How can a small helical protein hold on to a surface where greasy side chains lie among polar and charged ones? It has to cover the former closely while leaving the latter with partners or with water. The target here is a helix-hairpin-helix DNA-binding motif class 1 domain-containing protein, and every change is made in a 90-residue minibinder. All structures and outcomes below come from computation, not measurement.

Target sequence: MARQELATLREQLLAVKGIGPETADSILLYALQKPVFVVDTYTKRILSRHGLIKAQADYTLLQGIFMHNLKKDVPLFKEYHALLVKLGKDFCRKQNPKCEICPLWSIKNV

Starting binder: MSKEELVEKVLKEAEELTEEFLERYGNEEDKKKVFKDLKEELEEVLDEIIENYKDEYEEDELENLEIFGKINIILLLYKFAEKIKEIRNR

Modelled complex:
């Protein structure tokens, strides 16, 4: 029942002009407490800079990396997403990245 | 074992190793070496788990798990750095 409602809700959100998958999934996870993982710009940038994905990786493919491995659990998805956002904001910005003071900088190239 | 149990094993062993490193090396002056050693050991644990169970799962499942495991290592290293800062701040 909850999965049928989730898919229906997601389709309804995506039908709204200007709402893409990232925004729809943010609303589902944070506002509606539905167990769907959010892939945002921070997540894509961190993973690309660490060589784990291609820069043009598909949203659904990236979302699947998390959702096929993690328990379908709202608090857990929020925790992982929040960590990735925090890391991205602190050290892996789009412009003027702070790689020299990032705790992961010195080990990235080894 | 189930895929869920395999993922739990990957997460649990990585977390335990990270906590062990914090207890042993949280005050080590050469932070670069500690982070490098921790990353390498976390990757070795991940590789060993994948190798031990490779015949029980499809190749794409294992590739997906490997990528996820490496993401988890990045997050663990970040949390490790935050914990070291907490220990050393006064």
């Amino acid at each position: 029942m909850a999965r049928q409602e989730l898919a229906t809700l997601r389709e309804q959100l995506l039908a709204v002009k200007g709402i893409g998958p990232e925004t729809a999934d943010s609303i589902l996870l944070y506002a509606l407490q539905k167990p769907v993982f959010v892939v945002d710009t921070y997540t894509k940038r961190i993973l690309s800079r660490h060589g784990l994905i291609k820069a043009q990786a598909d949203y659904t493919l990236l979302q699947g990396i998390f959702m096929h491995n993690l328990k379908k659990d709202v608090p857990l998805f929020k925790e992982y997403h929040a960590l990735l956002v925090k890391l991205g904001k602190d050290f892996c910005r789009k412009q003027n990245p702070k790689c020299e003071i990032c705790p992961l900088w010195s080990i990235k190239n080894v | 074992m189930s895929k869920e149990e395999l993922v739990e094993k990957v997460l649990k062993e990585a977390e335990e190793l990270t906590e062990e490193f914090l207890e042993r090396y949280g005050n080590e002056e050469d932070k670069k070496k500690v982070f490098k050693d921790l990353k390498e050991e976390l990757e070795e644990v991940l590789d060993e788990i994948i190798e031990n169970y490779k015949d029980e799962y499809e190749e794409d499942e294992l590739e997906n798990l490997e990528i996820f495991g490496k993401i988890n290592i990045i997050l663990l290293l970040y949390k490790f750095a935050e914990k070291i800062k907490e220990i050393r701040n006064r």

Q: The binder's I71, on its third helix, rests against target L47 and F66. Should I expect I71Y to boost binding?

A: No, expect a large decline in predicted binding. The model cannot place this variant on the target with confidence. Tyrosine is probably too bulky, and its hydroxyl too polar, for this hydrophobic spot. The starting design stays.

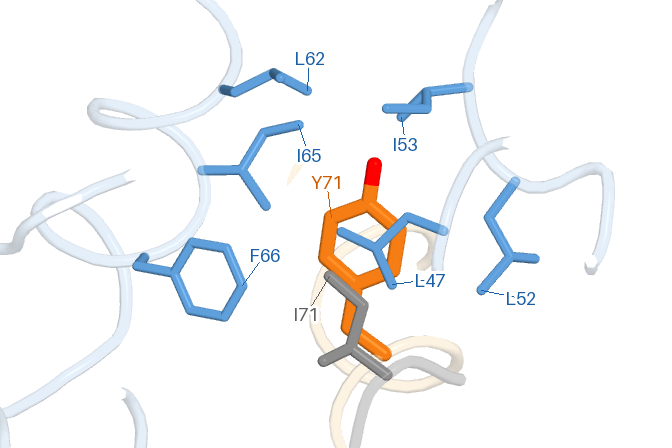
I71Y beside target L47 and F66, with the old side chain gray, the new one orange and the target's residues blue. Throughout, dashed lines are the polar contacts of just the one model drawn; the description keeps to bonds found in a majority of the models.

Q: Binder K3 grazes target H68 and N69, V7 sits against N69, and K32 against S106. I'm worried that K3F, V7F and K32E together might wreck binding. Should I be?

A: Yes, binding is predicted to worsen sharply. Both new rings on the first helix only skim the target, and E32 has no lasting partner. The trial seems to trade close contacts for loose ones, though no single change can be blamed.

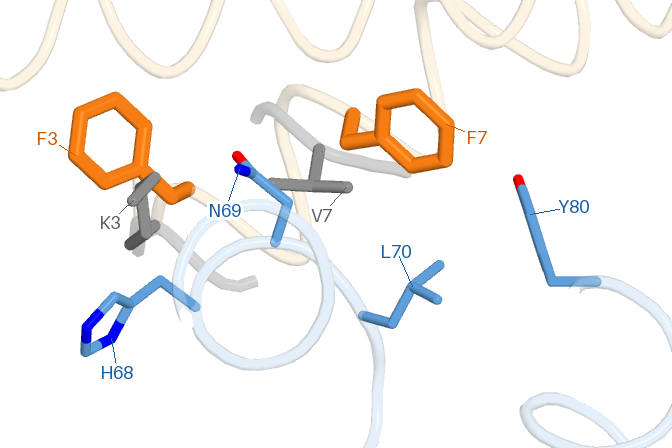
V7F and K3F near target H68, N69, L70 and Y80.

Q: On the binder's third helix, L77 meets target L104 and I107. Real talk, is L77I bad news for binding?

A: No, the prediction is neutral. Isoleucine reaches the same residues, so this patch seems indifferent to where the side chain branches. Leucine stays.

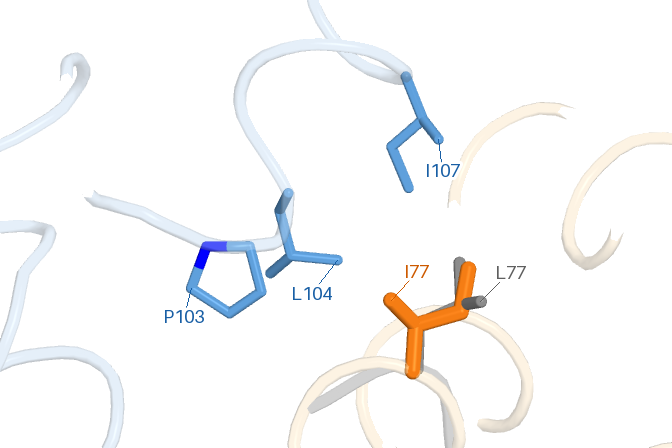
L77I with target P103, L104 and I107.

Q: Binder K36 brushes target I107, and L75 lies against target Y80, L83 and L84. Binder Y78 touches target L83, K86, L87 and F91 and hydrogen-bonds to K86 and D90. Which direction does affinity move with K36M, L75Y and Y78F?

A: Downward, in the model. M36 merely grazes target S106, and Y75 gains a hydrogen bond to target E79 but leaves L84. F78 keeps the ring's packing but has no hydroxyl for the hydrogen bonds. Either loss could contribute.

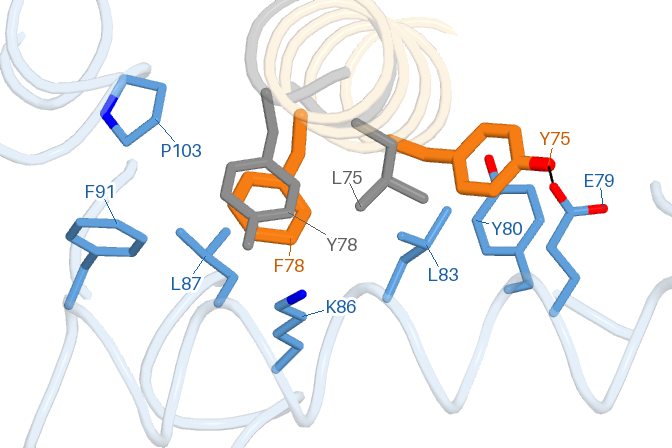
Y78F and L75Y among target E79, Y80, L83, K86 and F91.

Q: Binder I74 leans on target H50, while K36 is near target I107 and L75 covers Y80, L83 and L84. Should I expect K36E, I74L and L75Y to boost binding?

A: No, expect a steep computed decline. E36 hardly reaches the target, and L74 adds contact with target L52, L104 and I107. Y75 again bonds to target E79 and gives up L84. That makes it a suspect, but this trial does not isolate it.

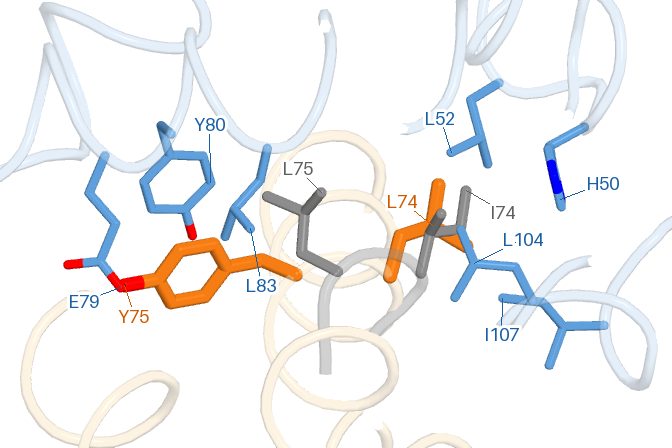
I74L and L75Y with target H50, L52, E79, Y80 and L104.

Q: I'm worried that L75Y alone, replacing the leucine against target Y80, L83 and L84, might wreck binding. Should I be?

A: Yes, binding is predicted to fall a long way. Y75 bonds to target E79 but loses L84. Binder F68 also parts from target Y80, and binder Y78 loses its hydrogen bonds to K86 and D90. The larger ring probably fits poorly and disturbs its neighbours, which a new hydrogen bond does not repay. Why the drop is milder alongside K36M and Y78F is unclear.

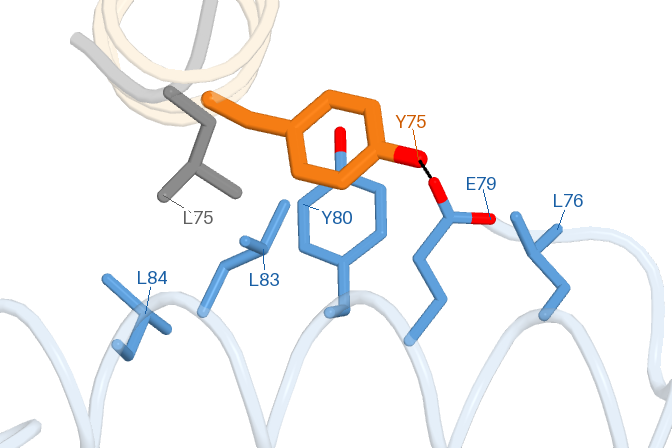
L75Y among target E79, Y80, L83 and L84.

Q: Binder K3 skims target H68 and N69, F68 meets N69, L70 and Y80, and Y78 spans the patch from L83 to F91. Real talk, are K3Y, F68W and Y78I bad news?

A: Yes, modelled binding suffers badly. Y3 only brushes target N69, and W68 reaches target I65 and F66 but leaves Y80. I78 touches target L83, L87 and L104, giving up F91 and the hydrogen bonds. Binder N72 also loses its bond to target Y80. The damage may well be shared.

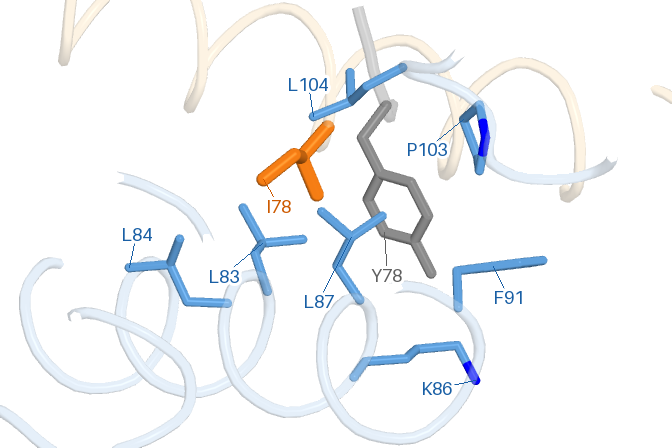
Y78I near target L83, K86, L87, F91 and L104.

Q: E4, near the start of the binder's first helix, has no lasting contact with the target. Which direction does affinity move with E4P?

A: Upward, by prediction. P4 nestles against target N69, L70 and K71, while binder K3 gains a hydrogen bond to N69 and binder F68 reaches target F66. Proline suits the first turn of a helix, and its compact ring probably offers this part of the target a firm surface. This becomes the best design so far, and the following trials carry P4.

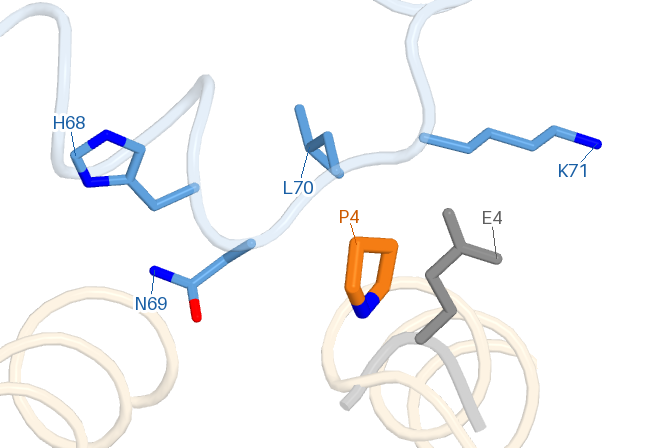
E4P beside target N69, L70 and K71.

Q: Binder F35 rests on target P103, F68 now touches I65, F66, N69, L70 and Y80, and L77 meets L104 and I107. Should I expect F35S, F68L and L77M to boost binding?

A: No, expect about the same predicted binding. S35 only grazes the target, L68 keeps target F66, N69 and L70, and M77 keeps leucine's partners. Rings seem dispensable at binder positions 35 and 68, unless the changes offset one another. None is kept.

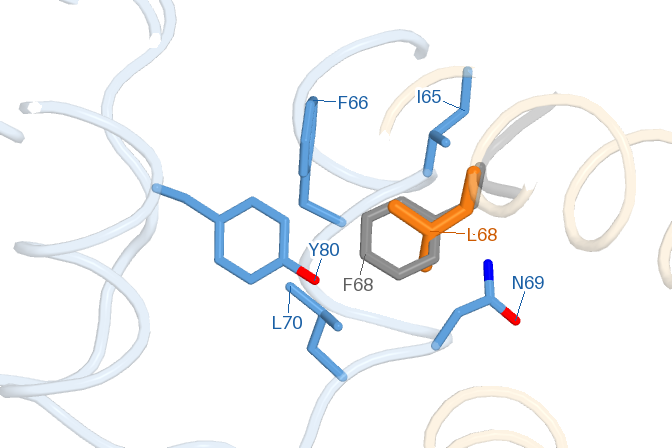
F68L with target I65, F66, N69, L70 and Y80.

Q: Binder K39 touches target I107, I67 touches I65, and L75 covers Y80, L83 and L84. I'm worried that K39M, I67Y and L75Y might wreck binding. Should I be?

A: Yes, it is predicted to worsen greatly, and the model finds no dependable placement for the binder. L75Y, damaging on its own earlier, could be reason enough, so little can be inferred about the other changes.

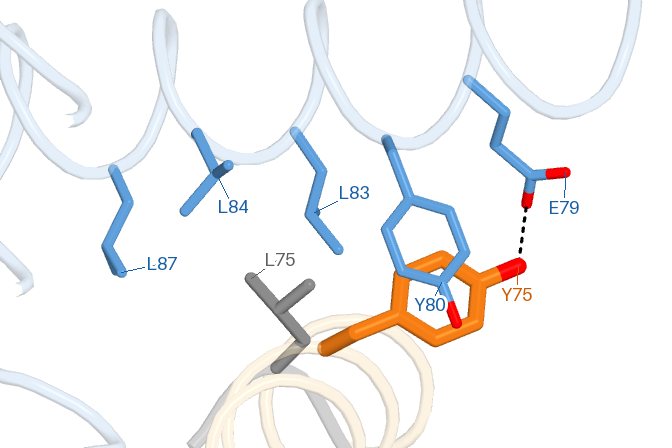
L75Y near target E79, Y80, L83 and L84.

Q: Binder L65 brushes target N69, Y78 bonds to K86 and D90 while lying against L83, L87 and F91, and K79 touches L83. Real talk, are L65A, Y78W and K79R bad news?

A: Yes, computed binding suffers heavily. A65 still grazes target N69, W78 keeps the packing without the hydrogen bonds, and R79 has no stable partner. Binder P4 also comes off the target. Losing tyrosine's hydroxyl may matter, but it is not tested alone.

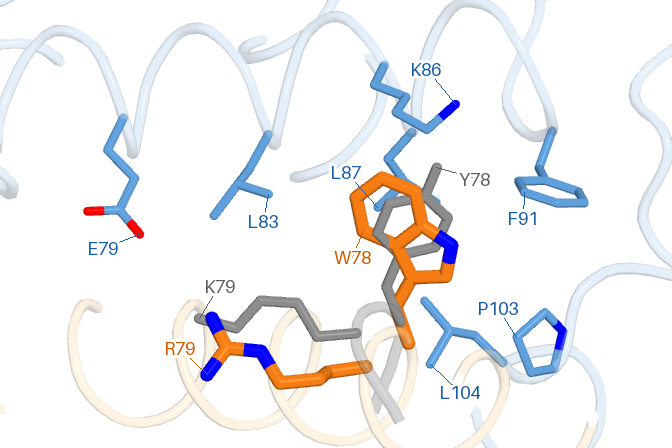
Y78W and K79R among target E79, L83, K86, L87 and F91.

Q: K39, on the binder's second helix, lies against target I107. Which direction does affinity move with K39R?

A: Hardly anywhere; the prediction stays put. Arginine keeps both the contact and the positive charge, so it probably does the same job. Lysine remains.

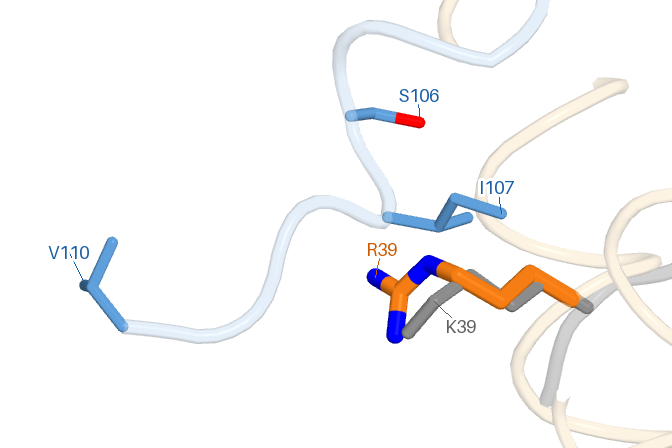
K39R near target S106, I107 and V110.

Q: Binder L77 still meets target L104 and I107. Should I expect L77I to boost binding now that P4 is present?

A: No, again expect little change in the model. I77 keeps those partners, and although binder Y78 slips off target L83, either hydrophobic side chain appears to serve. The change is not kept.

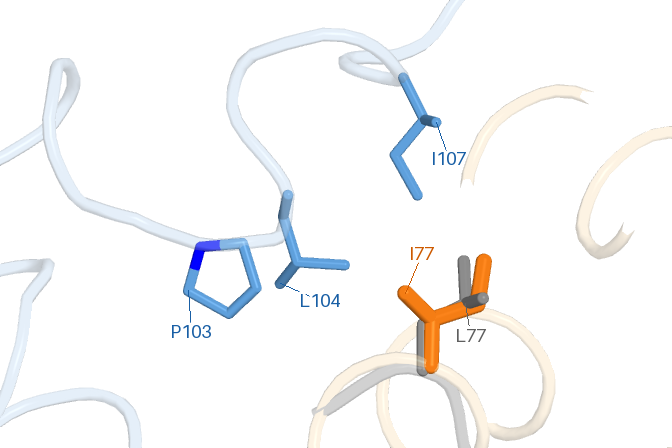
L77I beside target P103, L104 and I107.

Q: Binder V7 touches target N69, F35 touches P103, and I74 touches H50 and L104. I'm worried that V7F, F35M and I74L might wreck binding. Should I be?

A: Somewhat: binding is predicted to worsen. F7 and M35 make only glancing contact, while L74 keeps isoleucine's partners. Binder K3 loses its hydrogen bond to target N69, and binder Y78 its bond to D90. Looser packing may be responsible, but the changes cannot be separated.

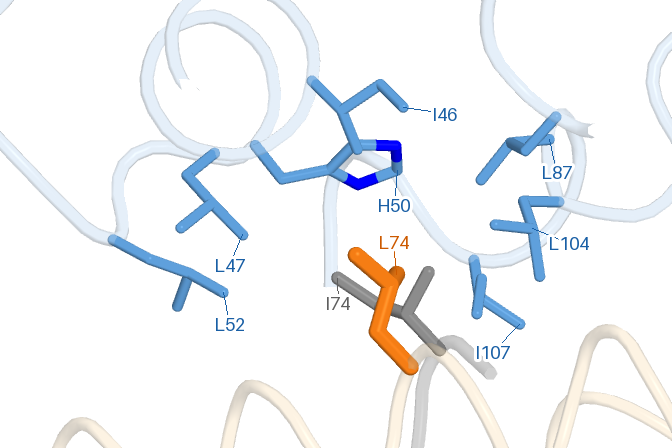
I74L among target H50, L52, L104 and I107.

Q: Real talk, is K39G, which removes the binder side chain lying against target I107, bad news?

A: No, the modelled news is neutral. G39 has no lasting target contact, and binder K32 picks up target W105. Since lysine, arginine and glycine fare alike, this contact probably contributes little. The best design so far keeps K39.

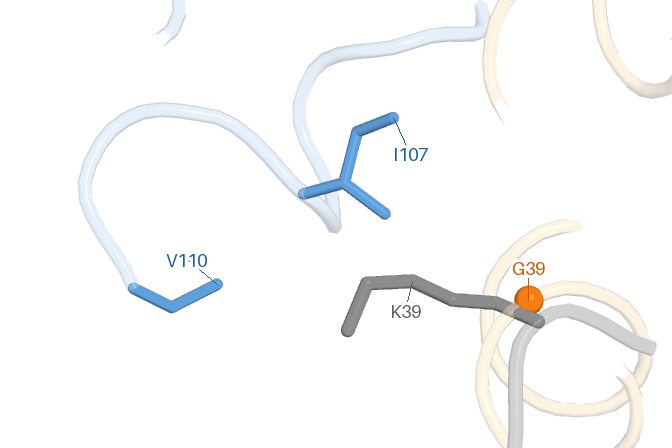
K39G near target I107 and V110.

Q: On the binder's third helix, N64 hydrogen-bonds to target N69, F68 touches I65, F66, N69, L70 and Y80, and A81 rests on P103. Which direction does affinity move with N64S, F68M and A81G?

A: Upward, as computed. S64 keeps the hydrogen bond, M68 keeps all the ring's partners, and G81 lets go of target P103. Flexible methionine may settle more comfortably here, but the contacts do not explain the gain and no change can take sole credit. All three join P4 in the best design so far.

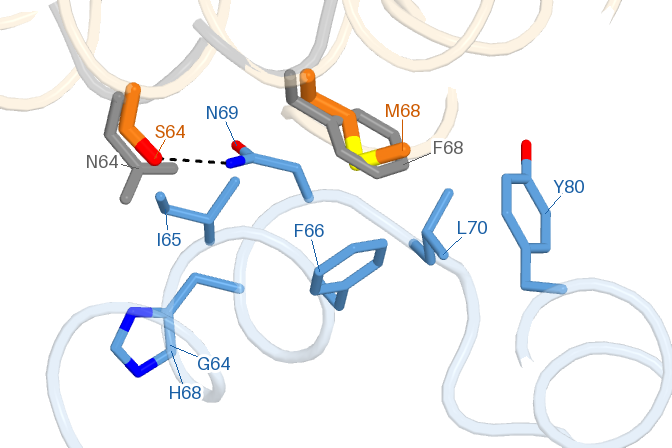
F68M and N64S with target I65, F66, N69, L70 and Y80.

Q: L11, on the binder's first helix, just grazes target Y80. Should I expect L11M to boost binding?

A: No, expect essentially no predicted change. M11 makes no lasting contact with the target, which suggests that this position adds little to the interface. Leucine stays.

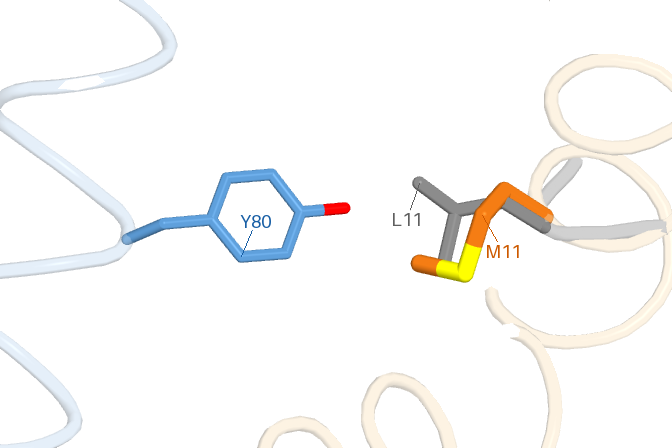
L11M near target Y80.

The best design overall carries E4P, N64S, F68M and A81G. It is predicted to bind better than the start, and its interface is modelled with confidence.

Final binder: MSKPELVEKVLKEAEELTEEFLERYGNEEDKKKVFKDLKEELEEVLDEIIENYKDEYEEDELESLEIMGKINIILLLYKFGEKIKEIRNR

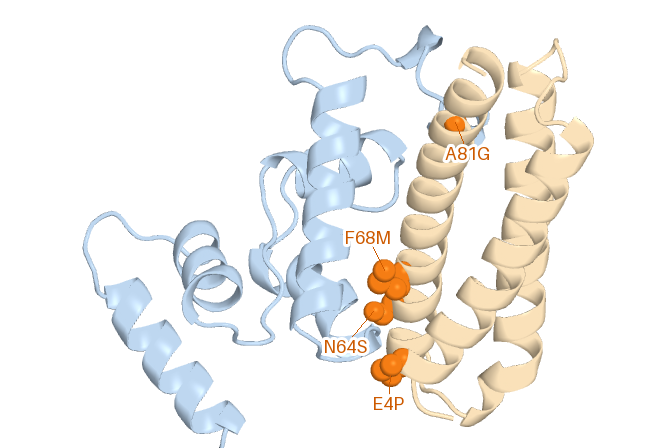
The final complex, with the target pale blue, the binder pale orange and the side chains that differ from the start as orange spheres.

The predictions favor an interface carried by the binder's third helix. They prefer aliphatic side chains at I71, against target L47 and F66, and at L75, against target Y80, L83 and L84; tyrosine at either position is costly by itself. Binder Y78 combines a ring for target L87 and F91 with hydrogen bonds to K86 and D90. Every trial replacing it fares worse, though always with other changes present.

Around this core, the favored design has a hydrophobic I74 by target H50 and L104, a flexible M68 reaching from target I65 to Y80, and polar S64 and N72 bonding to target N69 and Y80 respectively. Proline at binder position 4, against target N69, L70 and K71, is the only change predicted to help on its own. Binder positions 11, 39 and 77 tolerate the single changes tried. Above all, the predictions argue against putting larger aromatic rings where a smaller side chain already fits, even when the ring brings a new hydrogen bond.